# A minibinder against a TetR family transcriptional regulator

The binder covered a mostly helical surface of its target, a TetR family transcriptional regulator. Aromatic and aliphatic side chains filled the middle of this surface, with charged residues around its rim. The 63-residue binder lay against it with two helices and an N-terminal loop.

Target: MGHREDLLEGAKRCLLDKGFVRTTARDIVKESGTNLASIGYHYGSKDKLLAEAYVSLVEGLSDDFTPAAGTAGATEPGSLDRFQEVWSNIIDTMQQPDSLWRLSMEIVAMGDQLPTVRDHLAEAQREAGRGIIPLFLGGREEDVPEDDVDTVGQFYNALMTGLICQHVFDPTTAPTAQQLTEGFRRVIAASKP

Starting binder: NYGFSKKRWRRFLYKRFAFFTSRLLAVLLENADDDDEETKRLIRILEFALEIFDERIREIEKE

All structures and binding effects here were computed and would need experimental confirmation. Each candidate was made from the incumbent, the best design up to that point, and compared with it. Mutated residues are the binder's, and the partners they touch are the target's.

## Asparagine in place of Trp9, leucine in place of Phe48, alanine in place of Phe53

Trp9, in the first helix, lay against target Phe65, Ile90, Leu135 and their neighbors. In the second helix, Phe48 touched Asp47 and Lys48, while Phe53 touched Tyr54, Val55 and Val58.

Our model suggested that these mutations greatly hindered recognition of the target. The candidate could not be placed reliably, perhaps because shrinking three aromatic residues removed too much nonpolar surface.

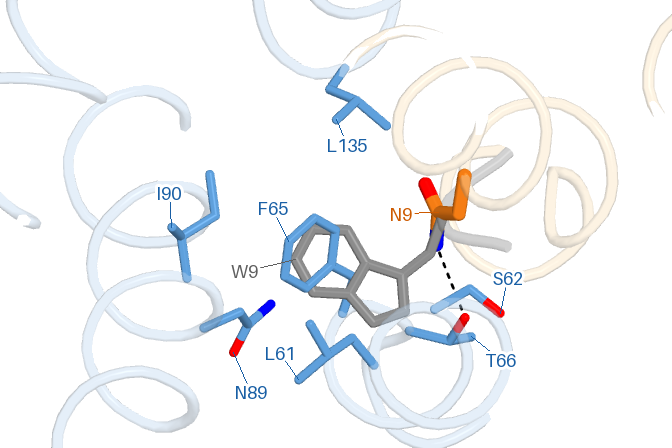
Asparagine in place of Trp9, with the old side chain gray, the new one orange, and target residues including Phe65, Ile90 and Leu135 blue. Throughout, dashed lines are the polar contacts of just the one model drawn; the description keeps to bonds found in a majority of the models.

## Tyrosine in place of Arg41, asparagine in place of Arg44, tyrosine in place of Phe53

Arg41 touched target Asp47 and sat near the like-charged Lys46. Arg44 formed a salt bridge with Asp47, and Phe53 covered Tyr54, Val55 and Val58.

With these mutations, recognition was predicted to continue essentially unaltered. Tyr41 hydrogen-bonded to target Lys46 and the Phe20 backbone, Asn44 hydrogen-bonded to Asp47, and Tyr53 kept the old ring's partners. Relief of repulsion may have offset the lost salt bridge.

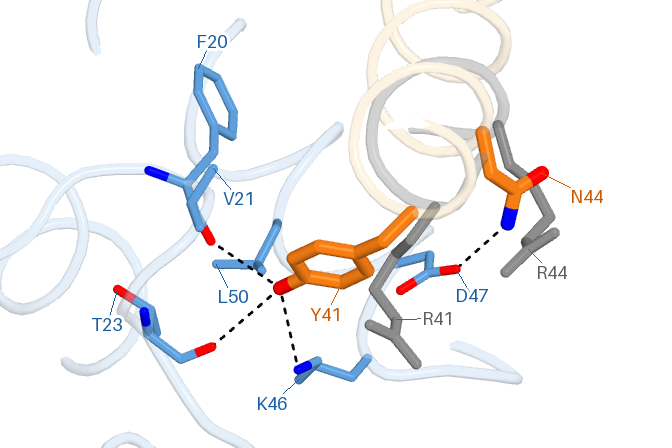
Tyrosine in place of Arg41 and asparagine in place of Arg44, near target Phe20, Lys46 and Asp47.

## Glutamine in place of Phe19, glutamine in place of Asn31, glutamate in place of Arg56

Phe19 rested on target Ala124, Gln125 and Ala128, Asn31 grazed Leu114, and Arg56 paired with Glu52 and Glu59.

The change seemed to hurt predicted binding. The binder adopted a different pose, with Gln19 at Val58, Gln31 hydrogen-bonded to Thr116, and Glu56 lacking a stable partner. Reversing a charge beside two target glutamates was a plausible cause, though it was not tested alone.

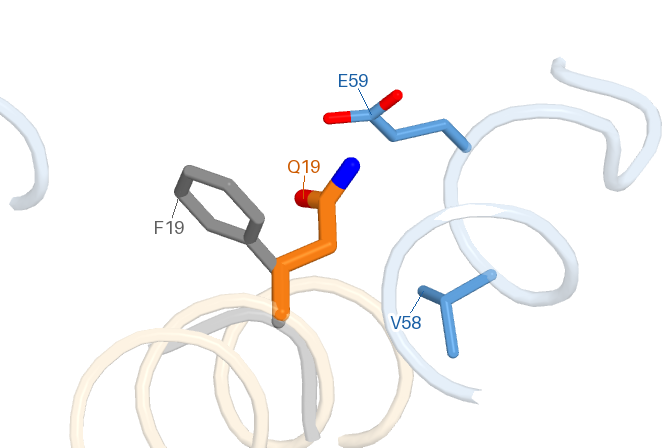
Glutamine in place of Phe19, near target Val58 and Glu59, with the old binder laid onto the new pose.

## Valine in place of Phe17

Phe17, midway along the first helix, sat among target Val58, Leu61, Leu100 and Trp101.

The computed binding verdict was a worsening. Val17 touched Tyr54, Val58 and Trp101 but reached neither leucine, suggesting that it was too short to fill this hydrophobic pocket.

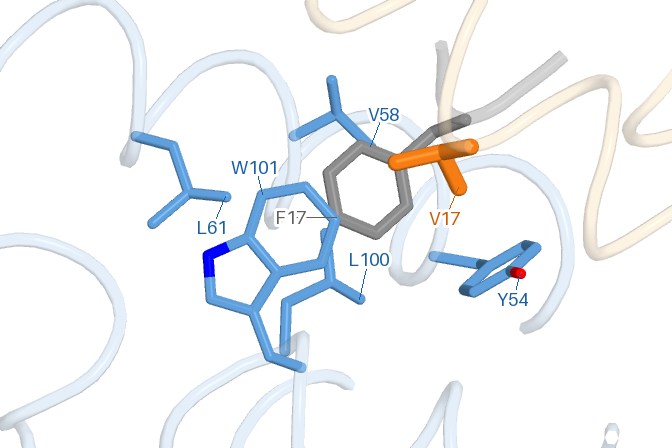
Valine in place of Phe17, among target Tyr54, Val58, Leu61, Leu100 and Trp101.

## Tyrosine in place of Phe4, tryptophan in place of Ile52, methionine in place of Phe53

Phe4, in the loop, nestled among target Phe65, Val86, Leu135 and nearby polar residues. Ile52 touched Ala51, Glu52 and Val55, and Phe53 touched Tyr54, Val55 and Val58.

In terms of predicted binding, this was a step backward from the incumbent. Tyr4 hydrogen-bonded to Glu85 and Asn89 but left Phe65 and Leu135. Trp52 kept only Val55, and Met53 lost Val58. The new bonds apparently did not make up for the poorer packing.

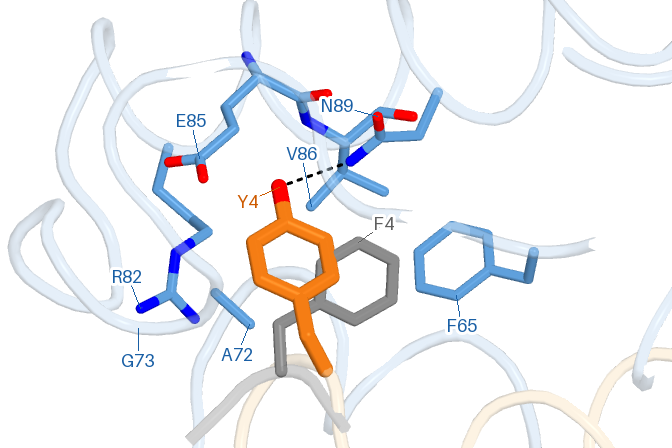
Tyrosine in place of Phe4, near target Phe65, Glu85, Val86 and Asn89.

## Phenylalanine in place of Arg11, leucine in place of Ile45, glycine in place of Ala49

Arg11 formed a salt bridge with target Glu141. Ile45 lay against target Phe20, Asp47, Leu50 and Ala51, and Ala49 met Tyr54.

Our model suggested that this set severely impaired recognition. Phe11 touched Glu141 without a complementary charge, Leu45 lost Ala51, and Gly49 made only glancing contacts. Glycine may also have loosened the second helix.

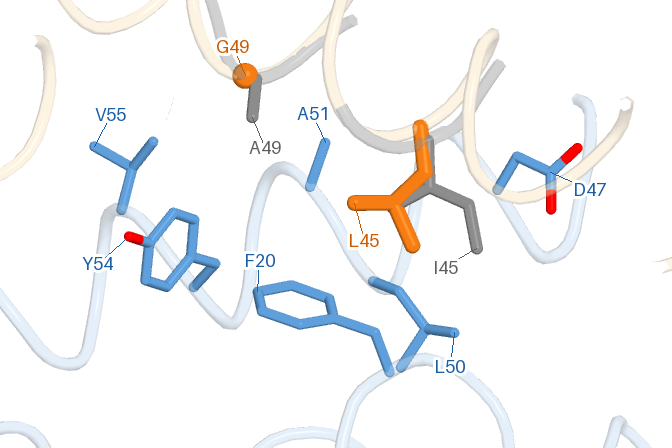
Leucine in place of Ile45 and glycine in place of Ala49, near target Phe20, Ala51 and Tyr54.

## Methionine in place of Glu38

Glu38, early in the second helix, touched Val21 in a target loop.

Recognition was expected to stay about the same if this mutation were made. Met38 also touched only Val21, so this peripheral site apparently offered a hydrophobic side chain little extra to bury.

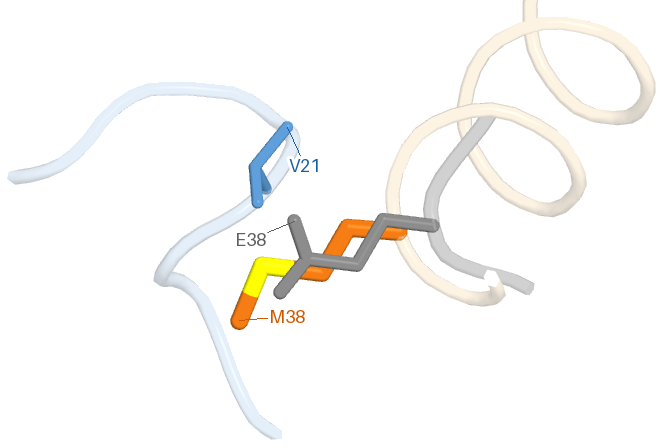
Methionine in place of Glu38, beside target Val21.

## Histidine in place of Phe12, phenylalanine in place of Leu24, phenylalanine in place of Ala49

Phe12 sat among target Ile90, Ile132, Leu135 and Met160. Leu24 touched Ile107 and Met110, and Ala49 faced Tyr54.

These changes appeared to hurt modelled binding badly, and no dependable complex emerged. A polar ring in a hydrophobic pocket or crowding by either new phenylalanine could have been responsible.

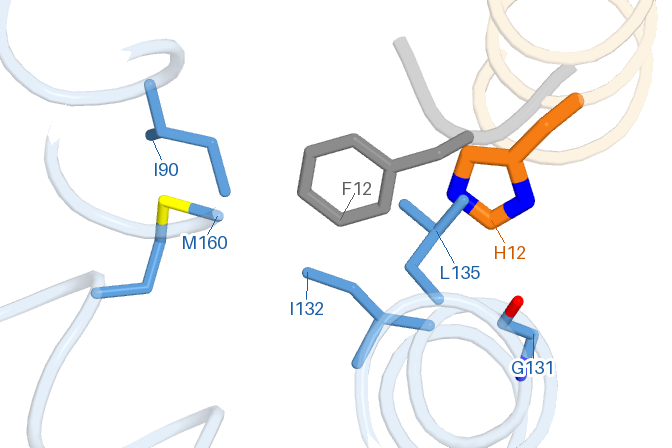
Histidine in place of Phe12, among target Ile90, Ile132, Leu135 and Met160.

## Histidine in place of Leu24

Leu24, late in the first helix, rested against target Ile107 and Met110.

The predicted binding verdict was an improvement, and this candidate became the incumbent. His24 kept only Ile107. Elsewhere, binder Tyr2 gained a backbone hydrogen bond to Arg82, while binder Tyr14 and Thr21 lost hydrogen bonds. The contacts did not explain the gain.

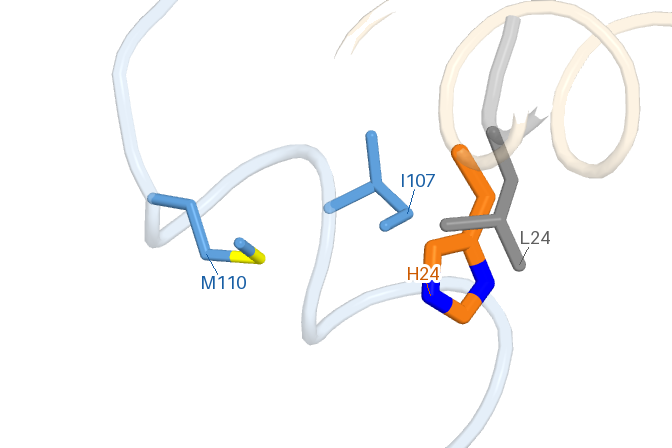
Histidine in place of Leu24, near target Ile107 and Met110.

## Arginine in place of Lys15, isoleucine in place of Leu46, alanine in place of Arg56

Lys15 formed a salt bridge with target Glu141, Leu46 brushed target Phe20, and Arg56 paired with Glu52.

For computed binding, this was a large step backward. Arg15 kept its salt bridge and Ile46 leaned on target Phe20, but Ala56 had no lasting contact. Suspicion again fell on the lost positive charge at position 56, although three residues had changed.

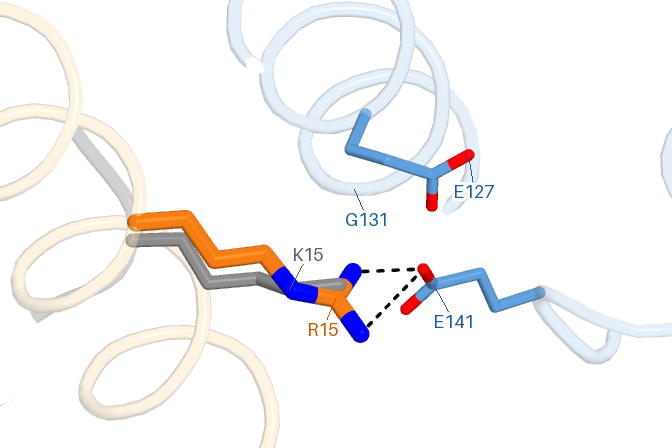
Arginine in place of Lys15, near target Glu127 and Glu141.

## Tyrosine in place of Trp9, tyrosine in place of Arg11, aspartate in place of Tyr14

Trp9 touched target Ser62, Phe65, Asn89, Ile90 and Thr93. Arg11 paired with Glu141, and Tyr14 covered Val55, Val58 and Glu59.

Our model suggested that these mutations strongly hindered recognition. Tyr9 lost Asn89 and Thr93, while Tyr11 and Asp14 only skimmed the target. Losing a salt bridge and bringing an acid near Glu59 probably both counted against the candidate.

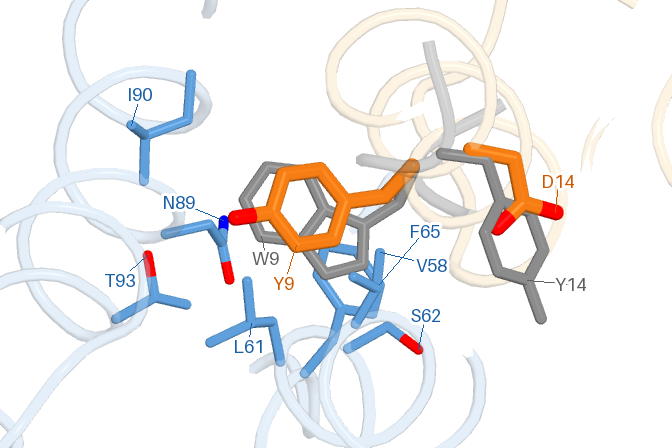
Tyrosine in place of Trp9 and aspartate in place of Tyr14, near target Val58, Phe65 and Ile90.

## Phenylalanine in place of Ser5, isoleucine in place of Arg16, methionine in place of Ala49

Ser5 grazed target Phe65, Arg16 hydrogen-bonded to Asn157 and touched Met160, and Ala49 now rested on Ala51.

With this set, recognition was predicted to remain about as it was. Phe5 met Phe65 and Leu135, and Met49 reached target Phe20, Ala51 and Tyr54. However, Ile16 made only faint contacts and binder Phe4 lost Phe65, so gains and losses may have cancelled.

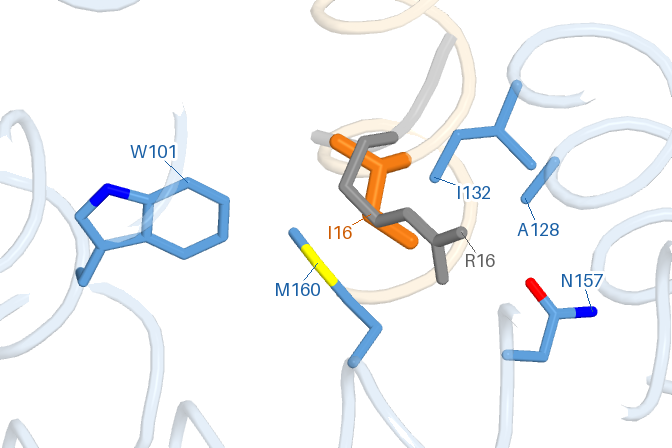
Isoleucine in place of Arg16, near target Trp101, Asn157 and Met160.

## Isoleucine in place of His24, glutamine in place of Val27, methionine in place of Ala49

His24 touched target Ile107, Val27 brushed Met110, and Ala49 touched Ala51.

The change seemed to hurt predicted binding greatly. Ile24 and Gln27 only grazed Ser104 and Ala109, respectively. Met49 had the same partners as in the previous candidate, which pointed tentatively to the first-helix mutations as the cause.

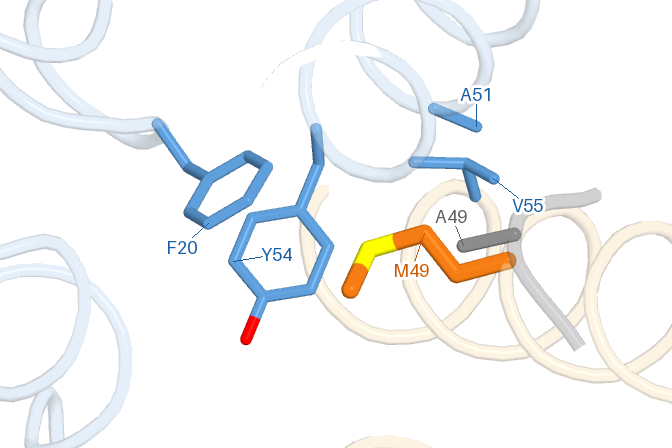
Methionine in place of Ala49, near target Phe20, Ala51 and Tyr54.

## Tyrosine in place of Leu13, glutamine in place of Phe19, histidine in place of Glu30

Leu13 touched target Leu61 and Ser62, Phe19 lay on Ala124, Gln125 and Ala128, and Glu30 touched Leu114.

The modelled verdict was improved binding, and the new incumbent carried all three mutations alongside His24. Tyr13 added Trp101 to its partners, His30 added Val117, and Gln19 stayed on both alanines. The greater reach of the new rings may have helped. Gln19 had also appeared in a poorer candidate, so its own effect remained unclear.

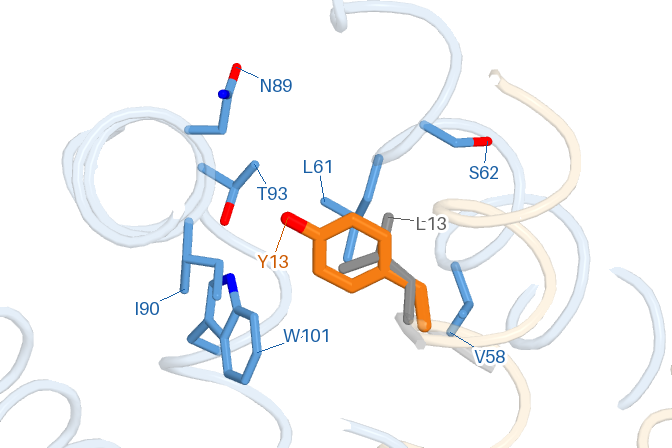
Tyrosine in place of Leu13, near target Leu61, Ser62 and Trp101.

## Methionine in place of Trp9, serine in place of Arg41, leucine in place of Ile52

Trp9 touched target Phe65, Val86, Asn89, Ile90 and Leu135. Arg41 still sat by Lys46 and Asp47, and Ile52 touched Ala51, Glu52 and Val55.

In terms of predicted binding, this was an improvement over the incumbent, and all three mutations were carried forward. Met9 kept Phe65, Ile90 and Leu135, Ser41 hydrogen-bonded to Asp47, and Leu52 retained the old partners. Flexible nonpolar packing and reduced repulsion may have contributed, although the earlier candidate lacking Arg41 had brought no gain.

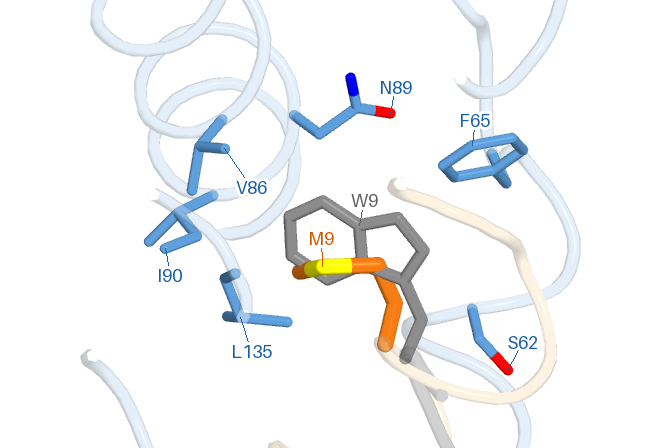
Methionine in place of Trp9, near target Phe65, Ile90 and Leu135.

## Isoleucine in place of Phe20, lysine in place of Ala26, isoleucine in place of Val27

Binder Phe20 lay against target Trp101 and Ser104, while Ala26 and Val27 brushed Val117.

Our model suggested that these mutations had little effect on recognition. Ile20 traded Trp101 for Leu103, Lys26 reached His120, and Ile27 met Ile107, Met110, Gly111 and Val117. The added packing may have balanced the lost aromatic contact.

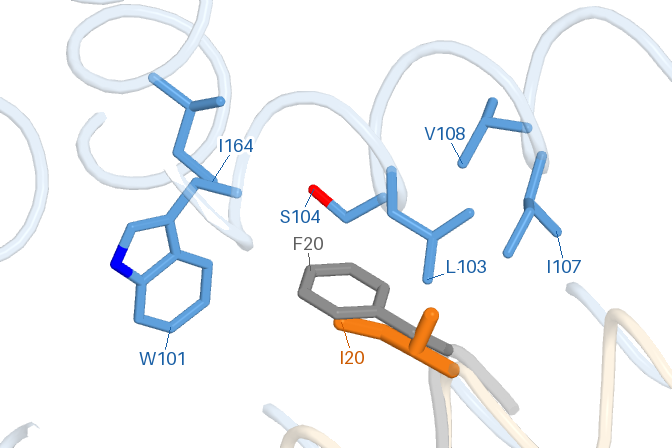
Isoleucine in place of binder Phe20, near target Trp101, Leu103 and Ser104.

## Proline in place of Lys6, lysine in place of Arg10, aspartate in place of Glu38

Lys6 touched target Ser62 and Phe65, Arg10 touched Ser62, and Glu38 touched Val21.

Recognition was expected to carry on much as before with these mutations. Pro6 kept Phe65, Lys10 paired with Glu59, and Asp38 stayed on Val21. Proline was probably tolerated because it sat at the start of the helix.

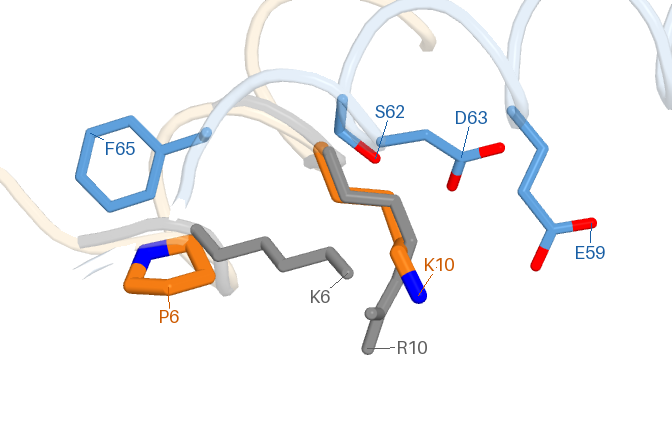
Proline in place of Lys6 and lysine in place of Arg10, near target Glu59, Ser62 and Phe65.

## Asparagine in place of Arg8, glutamate in place of Arg23, arginine in place of Glu38

Arg8 touched target Leu135 and hydrogen-bonded to the Gly139 backbone. Arg23 lay along Ile107 and Leu121, and Glu38 touched Val21.

The change seemed to do little to predicted binding. Asn8 and Arg38 made only slight contact, and Glu23 kept just Leu121, suggesting that the lost interactions were secondary.

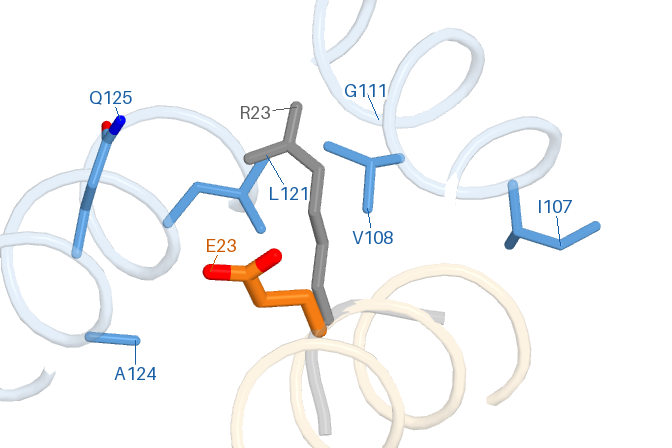
Glutamate in place of Arg23, near target Ile107 and Leu121.

## The final design

The best design carried Met9, Tyr13, Gln19, His24, His30, Ser41 and Leu52. It had a confidently modelled interface and was predicted to bind far better than the starting design.

Final binder: NYGFSKKRMRRFYYKRFAQFTSRHLAVLLHNADDDDEETKSLIRILEFALELFDERIREIEKE

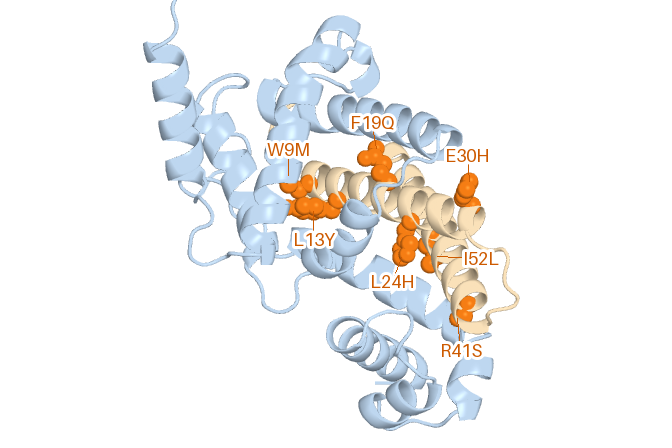
The final complex, with the target pale blue, the binder pale orange, and side chains that differ from the start as orange spheres.

## What the predictions favor

The predictions favored a hydrophobic first-helix face: Phe17 reaching target Leu61 and Leu100, Phe12 near Ile90 and Met160, Tyr13 against Trp101, and methionine at position 9 near Phe65. Binder Phe4 and Tyr14 extended this face, while the second helix added Ile45, Leu52 and an aromatic ring at position 53. Histidine was preferred to leucine at position 24, for unclear reasons.

At the rim, the favored designs kept positive charges at binder positions 11 and 15 facing target Glu141, and at position 56 facing Glu52. Small, neutral Ser41 suited the site beside target Lys46 and Asp47, and position 38 tolerated varied chemistry.

The predictions argued against shortening Phe17 and, less directly, against removing Arg11 or Arg56, putting polar residues at positions 9 or 12, placing an acid at 14, or using glycine at 49. Only the effects of the single mutations at positions 17, 24 and 38 were isolated, so the other preferences remain tentative.